# Nanobody mutations at the interface with a Bacilli eL8/eL30-family protein

The target was a ribosomal protein eL8/eL30/eS12/Gadd45 domain-containing protein from Bacilli.

Target sequence: MNTNKWMSLLGLANRARKITSGEELAVKEIRNGKAKLILLSADASANTAKKVTDKCKSYRVPYKIVENREVLGNAIGKEARVVVAILDDGFAKKLLTLLD

Starting nanobody, numbered sequentially along the chain: EVQLVESGGGQVETGGSLRLSCQASGSSFSGFDMAWFRQRPGKEREFVATILFDGDIETYGSSVKGRFTISRDNAKSTVYLQMNSLKPEDTAVYYCYAFAQLATSWGQGTQVTVSS

Modelled complex:
Amino acid sequence: MNTNKWMSLLGLANRARKITSGEELAVKEIRNGKAKLILLSADASANTAKKVTDKCKSYRVPYKIVENREVLGNAIGKEARVVVAILDDGFAKKLLTLLD
Amino acid sequence: EVQLVESGGGQVETGGSLRLSCQASGSSFSGFDMAWFRQRPGKEREFVATILFDGDIETYGSSVKGRFTISRDNAKSTVYLQMNSLKPEDTAVYYCYAFAQLATSWGQGTQVTVSS
């Protein structure tokens, strides 16, 4: 089966306890240097998208936009999620490759 | 549903090598991404390595990177973990893990003991 590889890898990162989700927690992890990659749903509110991307730019954390919050939530076996932070450099590097 | 059976565990001296195997049966193996986790004494289960269904993507935990290699043979429905330069800290029960979207399965685990 050829599903989206990034979704599978993100699900594993969640199983490995290497992610967190939510705007507030993601911003916290950006500030403290633990966030290695941010995934943001394309249907995030303008306010959330601006806040999160501004922090990513300020702290030089890469981010990628994914289709919508249902896709992002389903990748980690959850309902809708707008923001996910990857807290591991290895997973983040591989996810960046898959999302380019 | 996929069923997983690990093998290849055992006792080995520091600096030695072991190769773990995980044989899958039941559902089509080639559609599953595969991973190894381990549980060291007194610790939570932790990620070791993963290989996606087509073999293109491999990722390793920081404590094993450079020493362990994951691989798969879809024709034999088997995933492997080659463990080199073993350390006492690698002593753990090693679990094979299969996942496809939301479908998941764990093996029963195989003990690896690295003596000083």
């Amino acid at each position: 089966m050829n599903t989206n590889k990034w979704m599978s890898l993100l699900g594993l990162a969640n199983r490995a306890r290497k992610i967190t989700s939510g705007e507030e927690l993601a911003v916290k992890e950006i500030r403290n240097g633990k966030a290695k990659l941010i995934l943001l749903s394309a249907d995030a509110s303008a306010n959330t998208a601006k806040k999160v991307t501004d922090k990513c730019k300020s702290y030089r954390v890469p981010y990628k936009i994914v289709e919508n919050r249902e896709v992002l939530g389903n990748a980690i076996g959850k309902e809708a999620r707008v923001v996910v932070a990857i807290l591991d450099d290895g997973f983040a590097k591989k996810l960046l490759t898959l999302l380019d | 549903e996929v069923q997983l059976v690990e093998s290849g565990g055992g006792q080995v001296e520091t600096g030695g090598s072991l190769r773990l195997s995980c044989q899958a049966s039941g559902s089509s193996f080639s559609g599953f991404d595969m991973a190894w986790f381990r549980q060291r004494p007194g610790k939570e289960r932790e990620f070791v390595a993963t290989i996606l269904f087509d073999g293109d993507i491999e990722t390793y935990g920081s404590s094993v990177k450079g020493r362990f290699t994951i691989s798969r043979d879809n024709a034999k429905s088997t995933v492997y973990l080659q463990m080199n330069s073993l350390k006492p800290e690698d002593t753990a029960v090693y679990y094979c893990y299969a996942f496809a979207q939301l479908a998941t399965s764990w093996g029963q685990g195989t003990q690896v003991t690295v003596s000083s």

All structures and binding effects reported here were computed, and none was measured.

## CDR2 and the end of CDR3

Round 1 combined Asp54Ile and Thr104Ser in the starting binder, which served as the parent. Asp54 formed a salt bridge with target Lys5, and Thr104 grazed target Arg15. The predicted interface was about as good as the parent's. Ile54 packed against Lys5, Ser104 made no stable contact, and binder Asp33 traded its hydrogen bond to target Ser8 for a salt bridge with Lys5, possibly compensating for the lost one. The parent was kept.

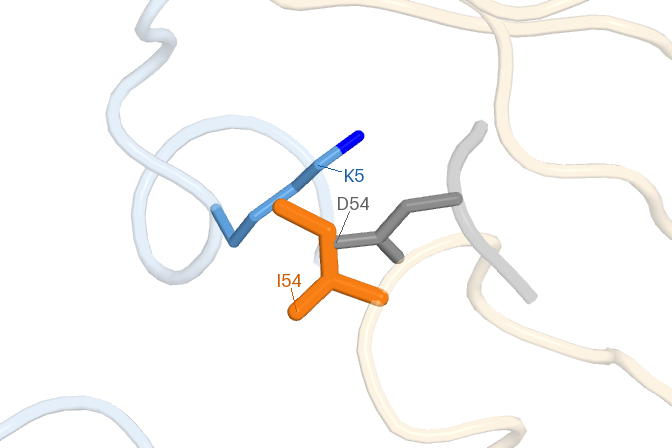
Asp54Ile beside target Lys5, with the old side chain gray, the new one orange and target residues blue. In every panel, a dashed line is a polar contact in that particular model; the discussion ignores those that don't recur across predictions.

Round 2 paired Thr50Val with Leu102His. Thr50 in CDR2 rested on target Leu12, while Leu102 in CDR3 had no stable target contact. Checked in silico, the pair looked like a downgrade. The variant could not be placed reliably on the target, and neither mutation could be singled out.

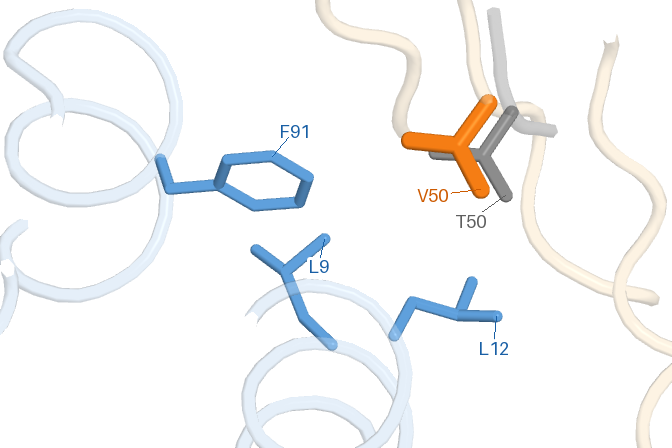
Thr50Val with target Leu9, Leu12 and Phe91.

Round 3 tested Thr59Ser at a CDR2 residue that packed against target Phe91. Predicted affinity fell, and no dependable pose emerged. Serine keeps threonine's hydroxyl but lacks its methyl group, suggesting that nonpolar bulk mattered beside the aromatic ring.

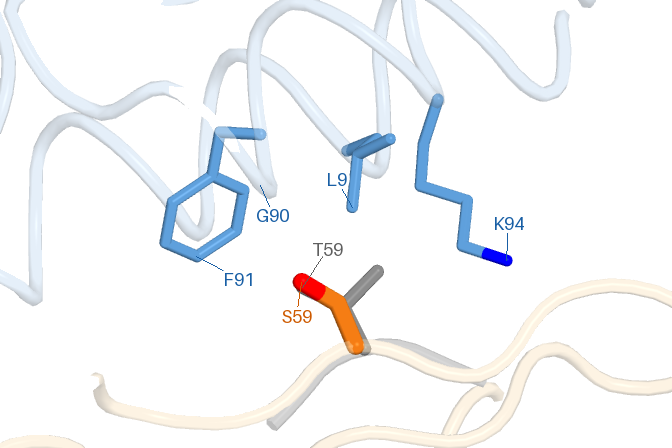
Thr59Ser with target Leu9, Gly90, Phe91 and Lys94.

Round 4 introduced Thr50His, again at the contact with target Leu12. Computed binding was greatly weakened, and the binder's placement was uncertain. A larger, polar ring may have fitted poorly against the leucine. The starting design remained the parent.

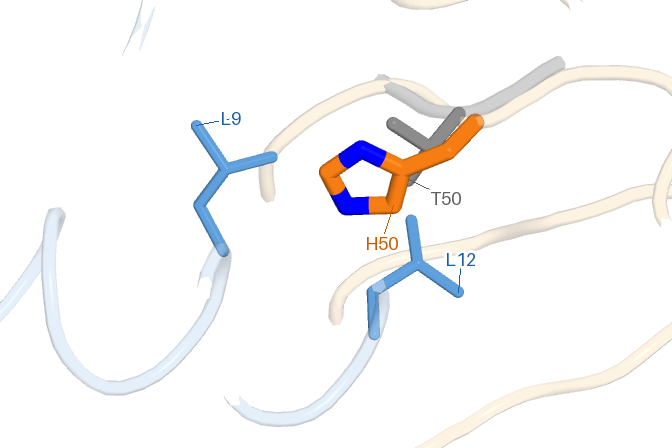
Thr50His with target Leu9 and Leu12.

## CDR1 and CDR3 around target Ser8 and Leu12

Round 5 combined Gly31Glu and Phe99Asn. Gly31 in CDR1 had no regular partner, whereas Phe99 in CDR3 lay against target Ser8 and Leu12. The variant was predicted to be a roughly equivalent binder and was not adopted. In a shifted pose, Glu31 made a backbone hydrogen bond with target Lys5, and Asn99 packed on Ser8 and hydrogen-bonded to its backbone. These gains may have offset losses that included the binder's Asp33 bond to Ser8.

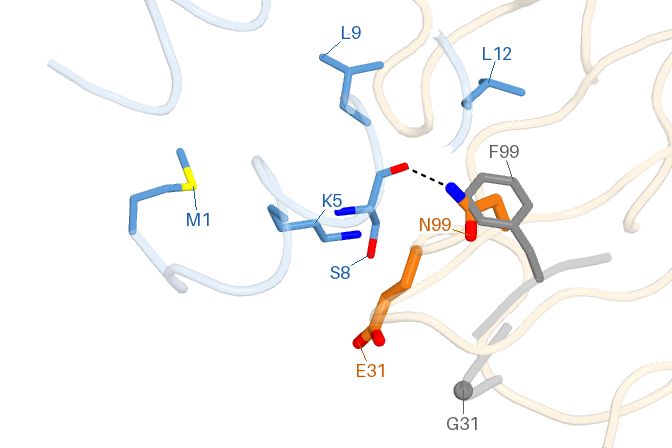
Phe99Asn and Gly31Glu with target Lys5, Ser8, Leu9 and Leu12.

Round 6 tested Leu102Gly, removing a side chain that had no lasting target contact. The modelled hold was neither tighter nor looser, and the parent stood. Gly102 also stayed clear of the target, consistent with this position contributing little in the starting pose.

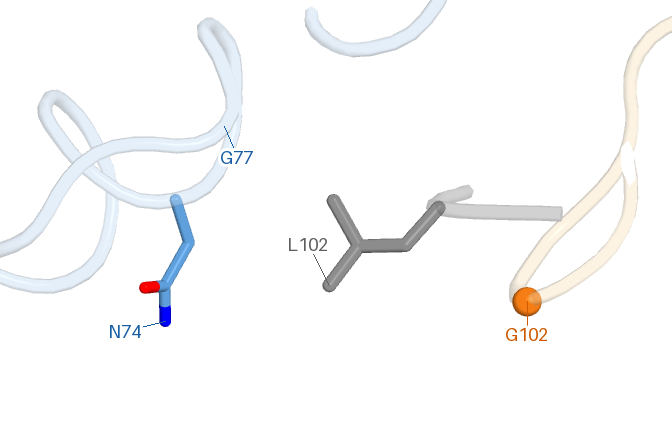
Leu102Gly with target Asn74 and Gly77.

Round 7 paired Ala35Val with Phe99Leu. Ala35 in CDR1 lightly touched target Leu12, and Phe99 covered both that residue and target Ser8. The predicted interface was far worse than the parent's, with no reliable pose. Valine may have crowded a tight space, but its effect could not be separated from that of Leu99.

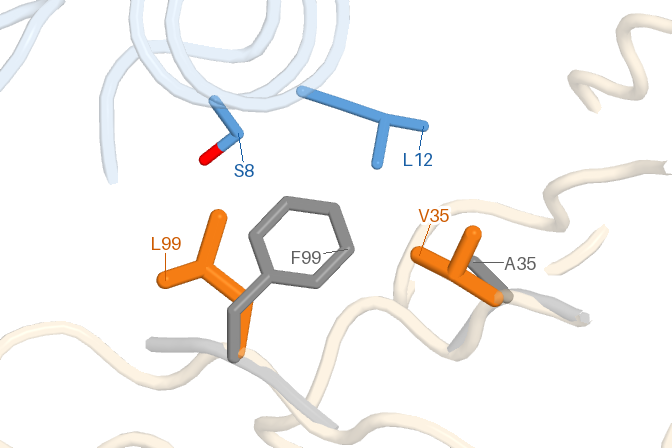
Phe99Leu and Ala35Val laid onto the earlier design's pose, with target Ser8 and Leu12.

Round 8 made Phe99Thr alone, replacing the ring that lay on target Ser8 and Leu12. In silico, this looked like an upgrade, and the variant became the parent. Thr99 only brushed Leu12, and binder Phe53 lost its packing on target Lys5. The contacts did not explain the gain, although a smaller residue may have sat more easily against the helix.

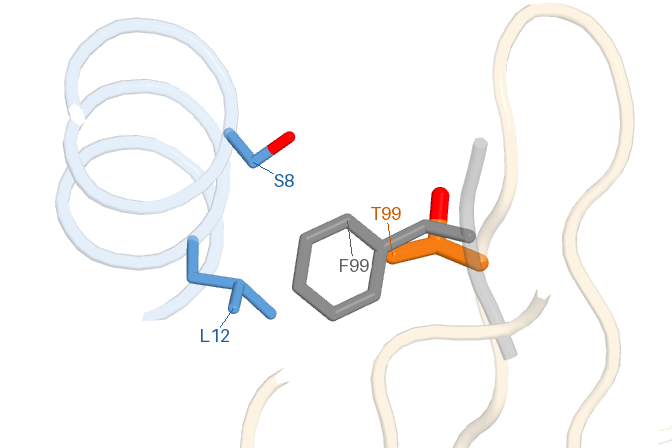
Phe99Thr with target Ser8 and Leu12.

Round 9 combined Asp33Phe and Ala100Gly. Asp33 in CDR1 hydrogen-bonded to target Ser8, while Ala100 had no stable contact. With these mutations, predicted affinity fell. The pose moved, placing Phe33 on target Ser8 and Leu9 and Gly100 just within reach of Ser8. Binder Asp54 and Asp56 both lost salt bridges to target Lys5. Losing these polar interactions may have outweighed the added packing.

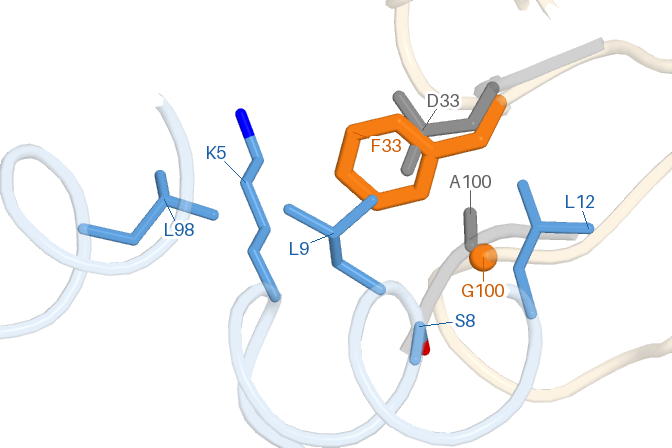
Asp33Phe and Ala100Gly with target Lys5, Ser8, Leu9 and Leu12, the old binder laid onto the new pose.

Round 10 tested Thr99Tyr, where the threonine made only a glancing contact with target Leu12. Computed binding was weakened relative to the parent, so Thr99 stayed. Tyr99 packed more fully on Leu12, yet, like phenylalanine, did worse than threonine, suggesting that this site disfavored a large ring.

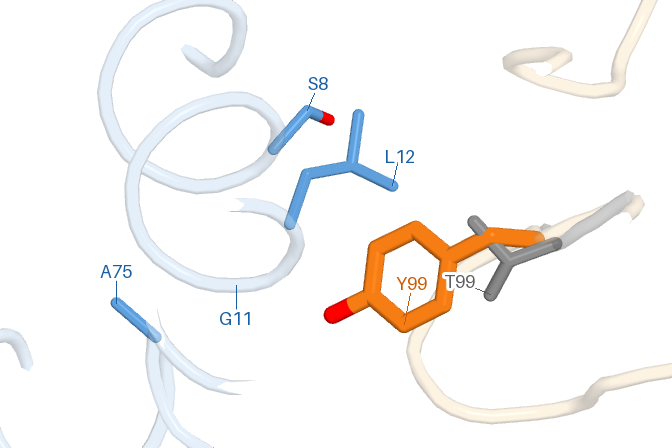
Thr99Tyr with target Ser8, Gly11, Leu12 and Ala75.

## The surface around target Leu9, Leu12 and Phe91

Round 11 combined Asp33Tyr and Thr59Val. Asp33 bonded to target Ser8, and Thr59 packed on target Gly90 and Phe91. The predicted verdict was an improved binder, and both mutations were carried forward. In a shifted pose, Tyr33 lay on target Ser8 and Leu9 and hydrogen-bonded to the backbone of target Lys5, which phenylalanine's side chain could not do. Val59 kept threonine's contacts with a wholly nonpolar side chain. Either mutation, or both, could have supplied the gain.

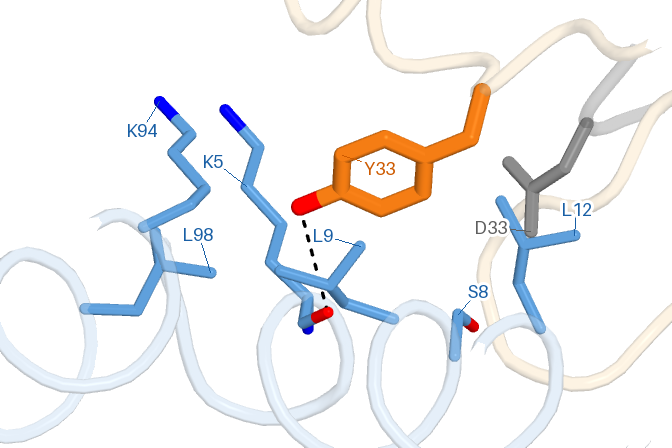
Asp33Tyr with target Lys5, Ser8, Leu9 and Leu12.

Round 12 introduced Thr50Ile at a residue now touching both target Leu12 and Phe91. The modelled hold became much looser, and no trustworthy pose was found. Valine, histidine and isoleucine had all appeared in poorer variants, so the site may have needed threonine's hydroxyl as well as its small size.

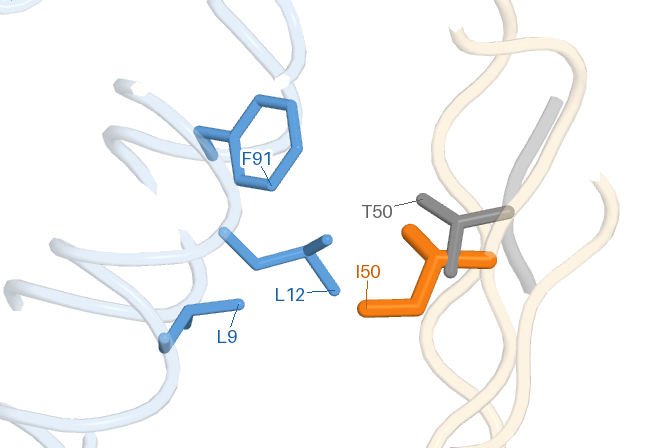
Thr50Ile with target Leu9, Leu12 and Phe91.

Round 13 paired Tyr97Lys with Ala100Ser in CDR3. Tyr97 packed against target Leu12 and Arg15 and hydrogen-bonded to the arginine, while Ala100 skimmed target Ser8. The predicted interface was far worse than the parent's, and the pose was unresolved. Lysine removed the ring and would bring a positive charge near Arg15, a plausible cause, although Ser100 may have contributed.

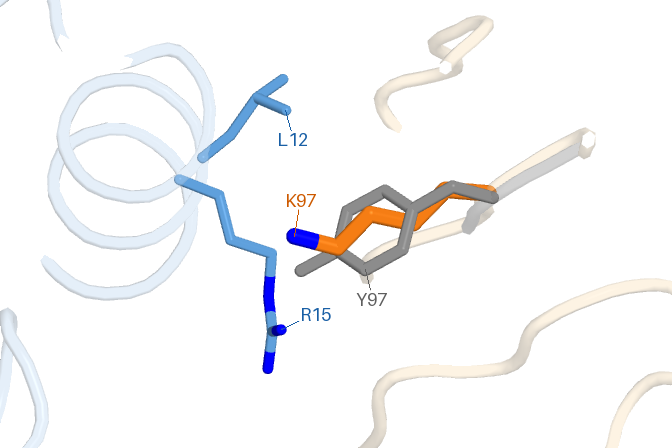
Tyr97Lys laid onto the earlier design's pose, with target Leu12 and Arg15.

Round 14 combined Tyr33His and Leu52Arg. Tyr33 contacted target Lys5, Ser8 and Leu9, and Leu52 in CDR2 packed on target Leu9 and Lys94. In silico, the pair looked like a severe downgrade, with no credible pose. Arginine might have been repelled by the nearby target lysines, but this round did not separate the mutations. The round 11 design remained the parent.

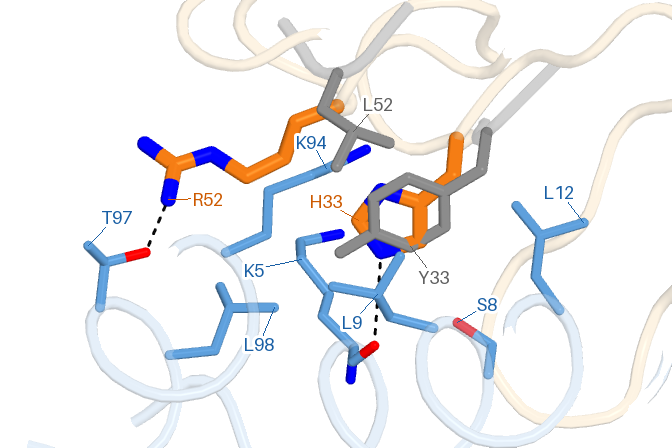
Tyr33His and Leu52Arg with target Lys5, Ser8, Leu9 and Lys94.

## CDR3 along the target's first helix

Round 15 tested Tyr97Asp at the ring that spanned target Leu12 and Arg15. Predicted affinity dropped, and Tyr97 was retained. The pose shifted and Asp97 formed a salt bridge with Arg15, but the position no longer packed against either residue. Complementary charge apparently could not replace the tyrosine's combination of packing and hydrogen bonding.

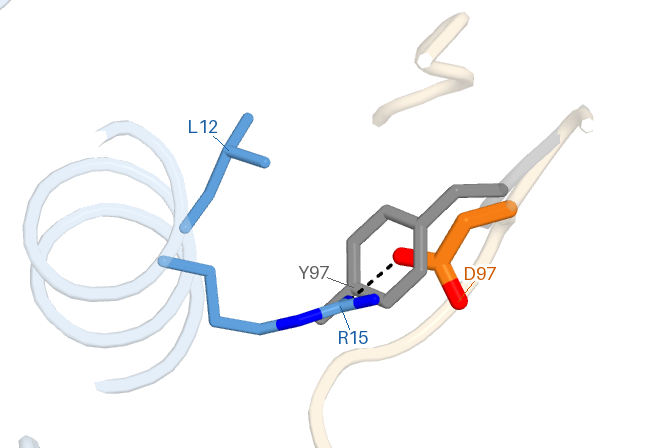
Tyr97Asp with target Leu12 and Arg15.

Round 16 introduced Leu102Phe. In the current parent, Leu102 packed on target Met7 and made a backbone hydrogen bond with target Ser8. Computed binding was weakened, so the leucine stayed. Phe102 lost both contacts and only grazed target Met1. A position that had been indifferent to glycine in the starting pose seemed to matter once it engaged the helix.

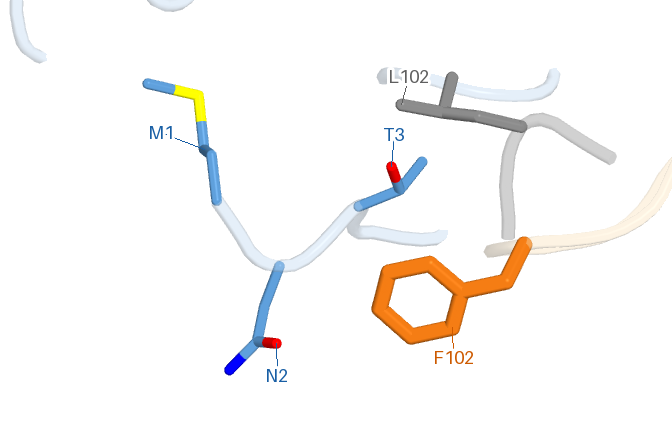
Leu102Phe with target Met1, Asn2 and Thr3, the old binder laid onto the new pose.

## CDR1 and CDR2 near the target's N terminus

Round 17 made Tyr33His alone, replacing the residue that packed on target Ser8 and Leu9 and bonded to the backbone of target Lys5. The variant was predicted to be an improved binder and became the parent. His33 both packed on Ser8 and hydrogen-bonded to it, so a compact polar ring seemed to suit this site. As the pose shifted, binder Arg45 gained a backbone hydrogen bond with target Arg17, and binder Phe47 and Leu52 regained target Phe91 and Lys5, respectively. The result pointed to Leu52Arg, alone or in combination, as the liability in round 14.

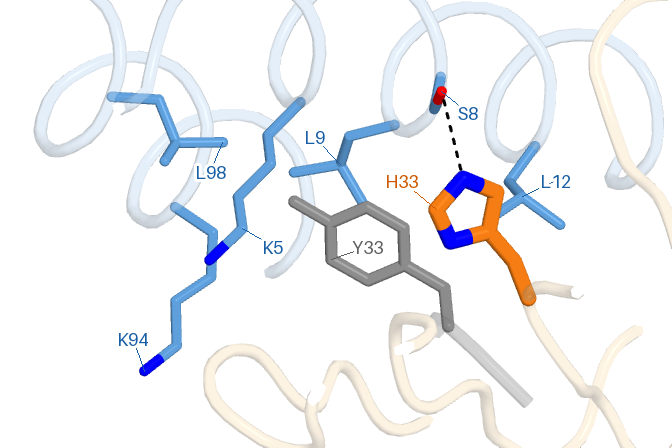
Tyr33His with target Lys5, Ser8, Leu9 and Leu12.

Round 18 tested Phe53His at a CDR2 residue resting on target Lys5. The modelled hold was essentially unchanged, and the parent was kept. His53 made no persistent contact, suggesting that the phenylalanine's packing had contributed little.

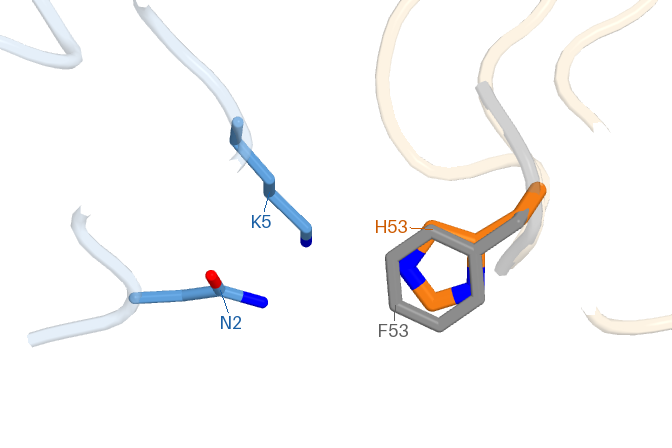
Phe53His with target Asn2 and Lys5.

Round 19 introduced Ser28Thr at a CDR1 position with no stable target contact. The predicted interface was about equal to the parent's, and the mutation was not adopted. Thr28 also remained away from the target, and binder Ile57 lost its contact with target Leu98 at no evident cost.

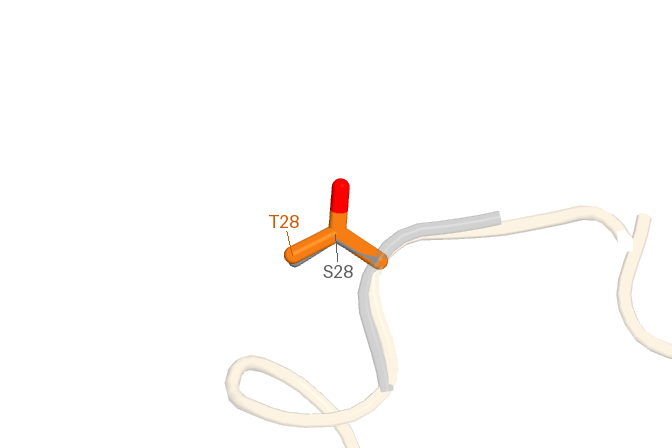
Ser28Thr, with no target residue close enough to be drawn.

## The resulting interface and the target's preferences

The best design came from round 17 and differed from the start by Asp33His, Thr59Val and Phe99Thr. It was predicted to bind far better than the starting nanobody, with moderate confidence in the modelled interface.

Final sequence: EVQLVESGGGQVETGGSLRLSCQASGSSFSGFHMAWFRQRPGKEREFVATILFDGDIEVYGSSVKGRFTISRDNAKSTVYLQMNSLKPEDTAVYYCYATAQLATSWGQGTQVTVSS

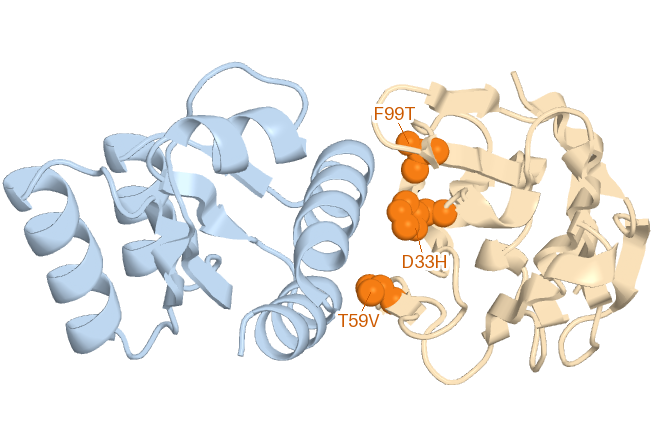
The whole final complex, with the target pale blue, the binder pale orange and side chains that differ from the start as orange spheres.

The predictions favored a binder that covered the target's helical nonpolar patch of Leu9, Leu12 and Phe91 with closely fitted side chains. On the binder, these were threonine at 50, a small residue such as threonine at 99, and valine or threonine rather than serine at 59. Tyrosine was preferred at 97, where it bridged target Leu12 and Arg15. Position 33 did best with histidine, which could both pack and hydrogen-bond at target Ser8.

Around this core, binder Asp54 and Asp56 paired with target Lys5, and framework Glu44 and Arg45 engaged target Arg17. Binder Phe37 lay on target Arg15 and Ala16, Phe47 on Ala16 and Phe91, and Ile57 on Leu9, Lys94 and Leu98. Of these binder positions only 54 was varied, and it tolerated isoleucine in a double mutant. Binder positions 28 and 53 accepted the conservative changes tried.

The predictions argued against replacing binder Thr50, placing large rings at 99 or 102, or trading Tyr97 for a charged residue. Arginine at 52 and lysine at 97 appeared only in double mutants, but both variants were predicted to bind far worse, favoring a binder that keeps added positive charge away from the target's lysines and arginines.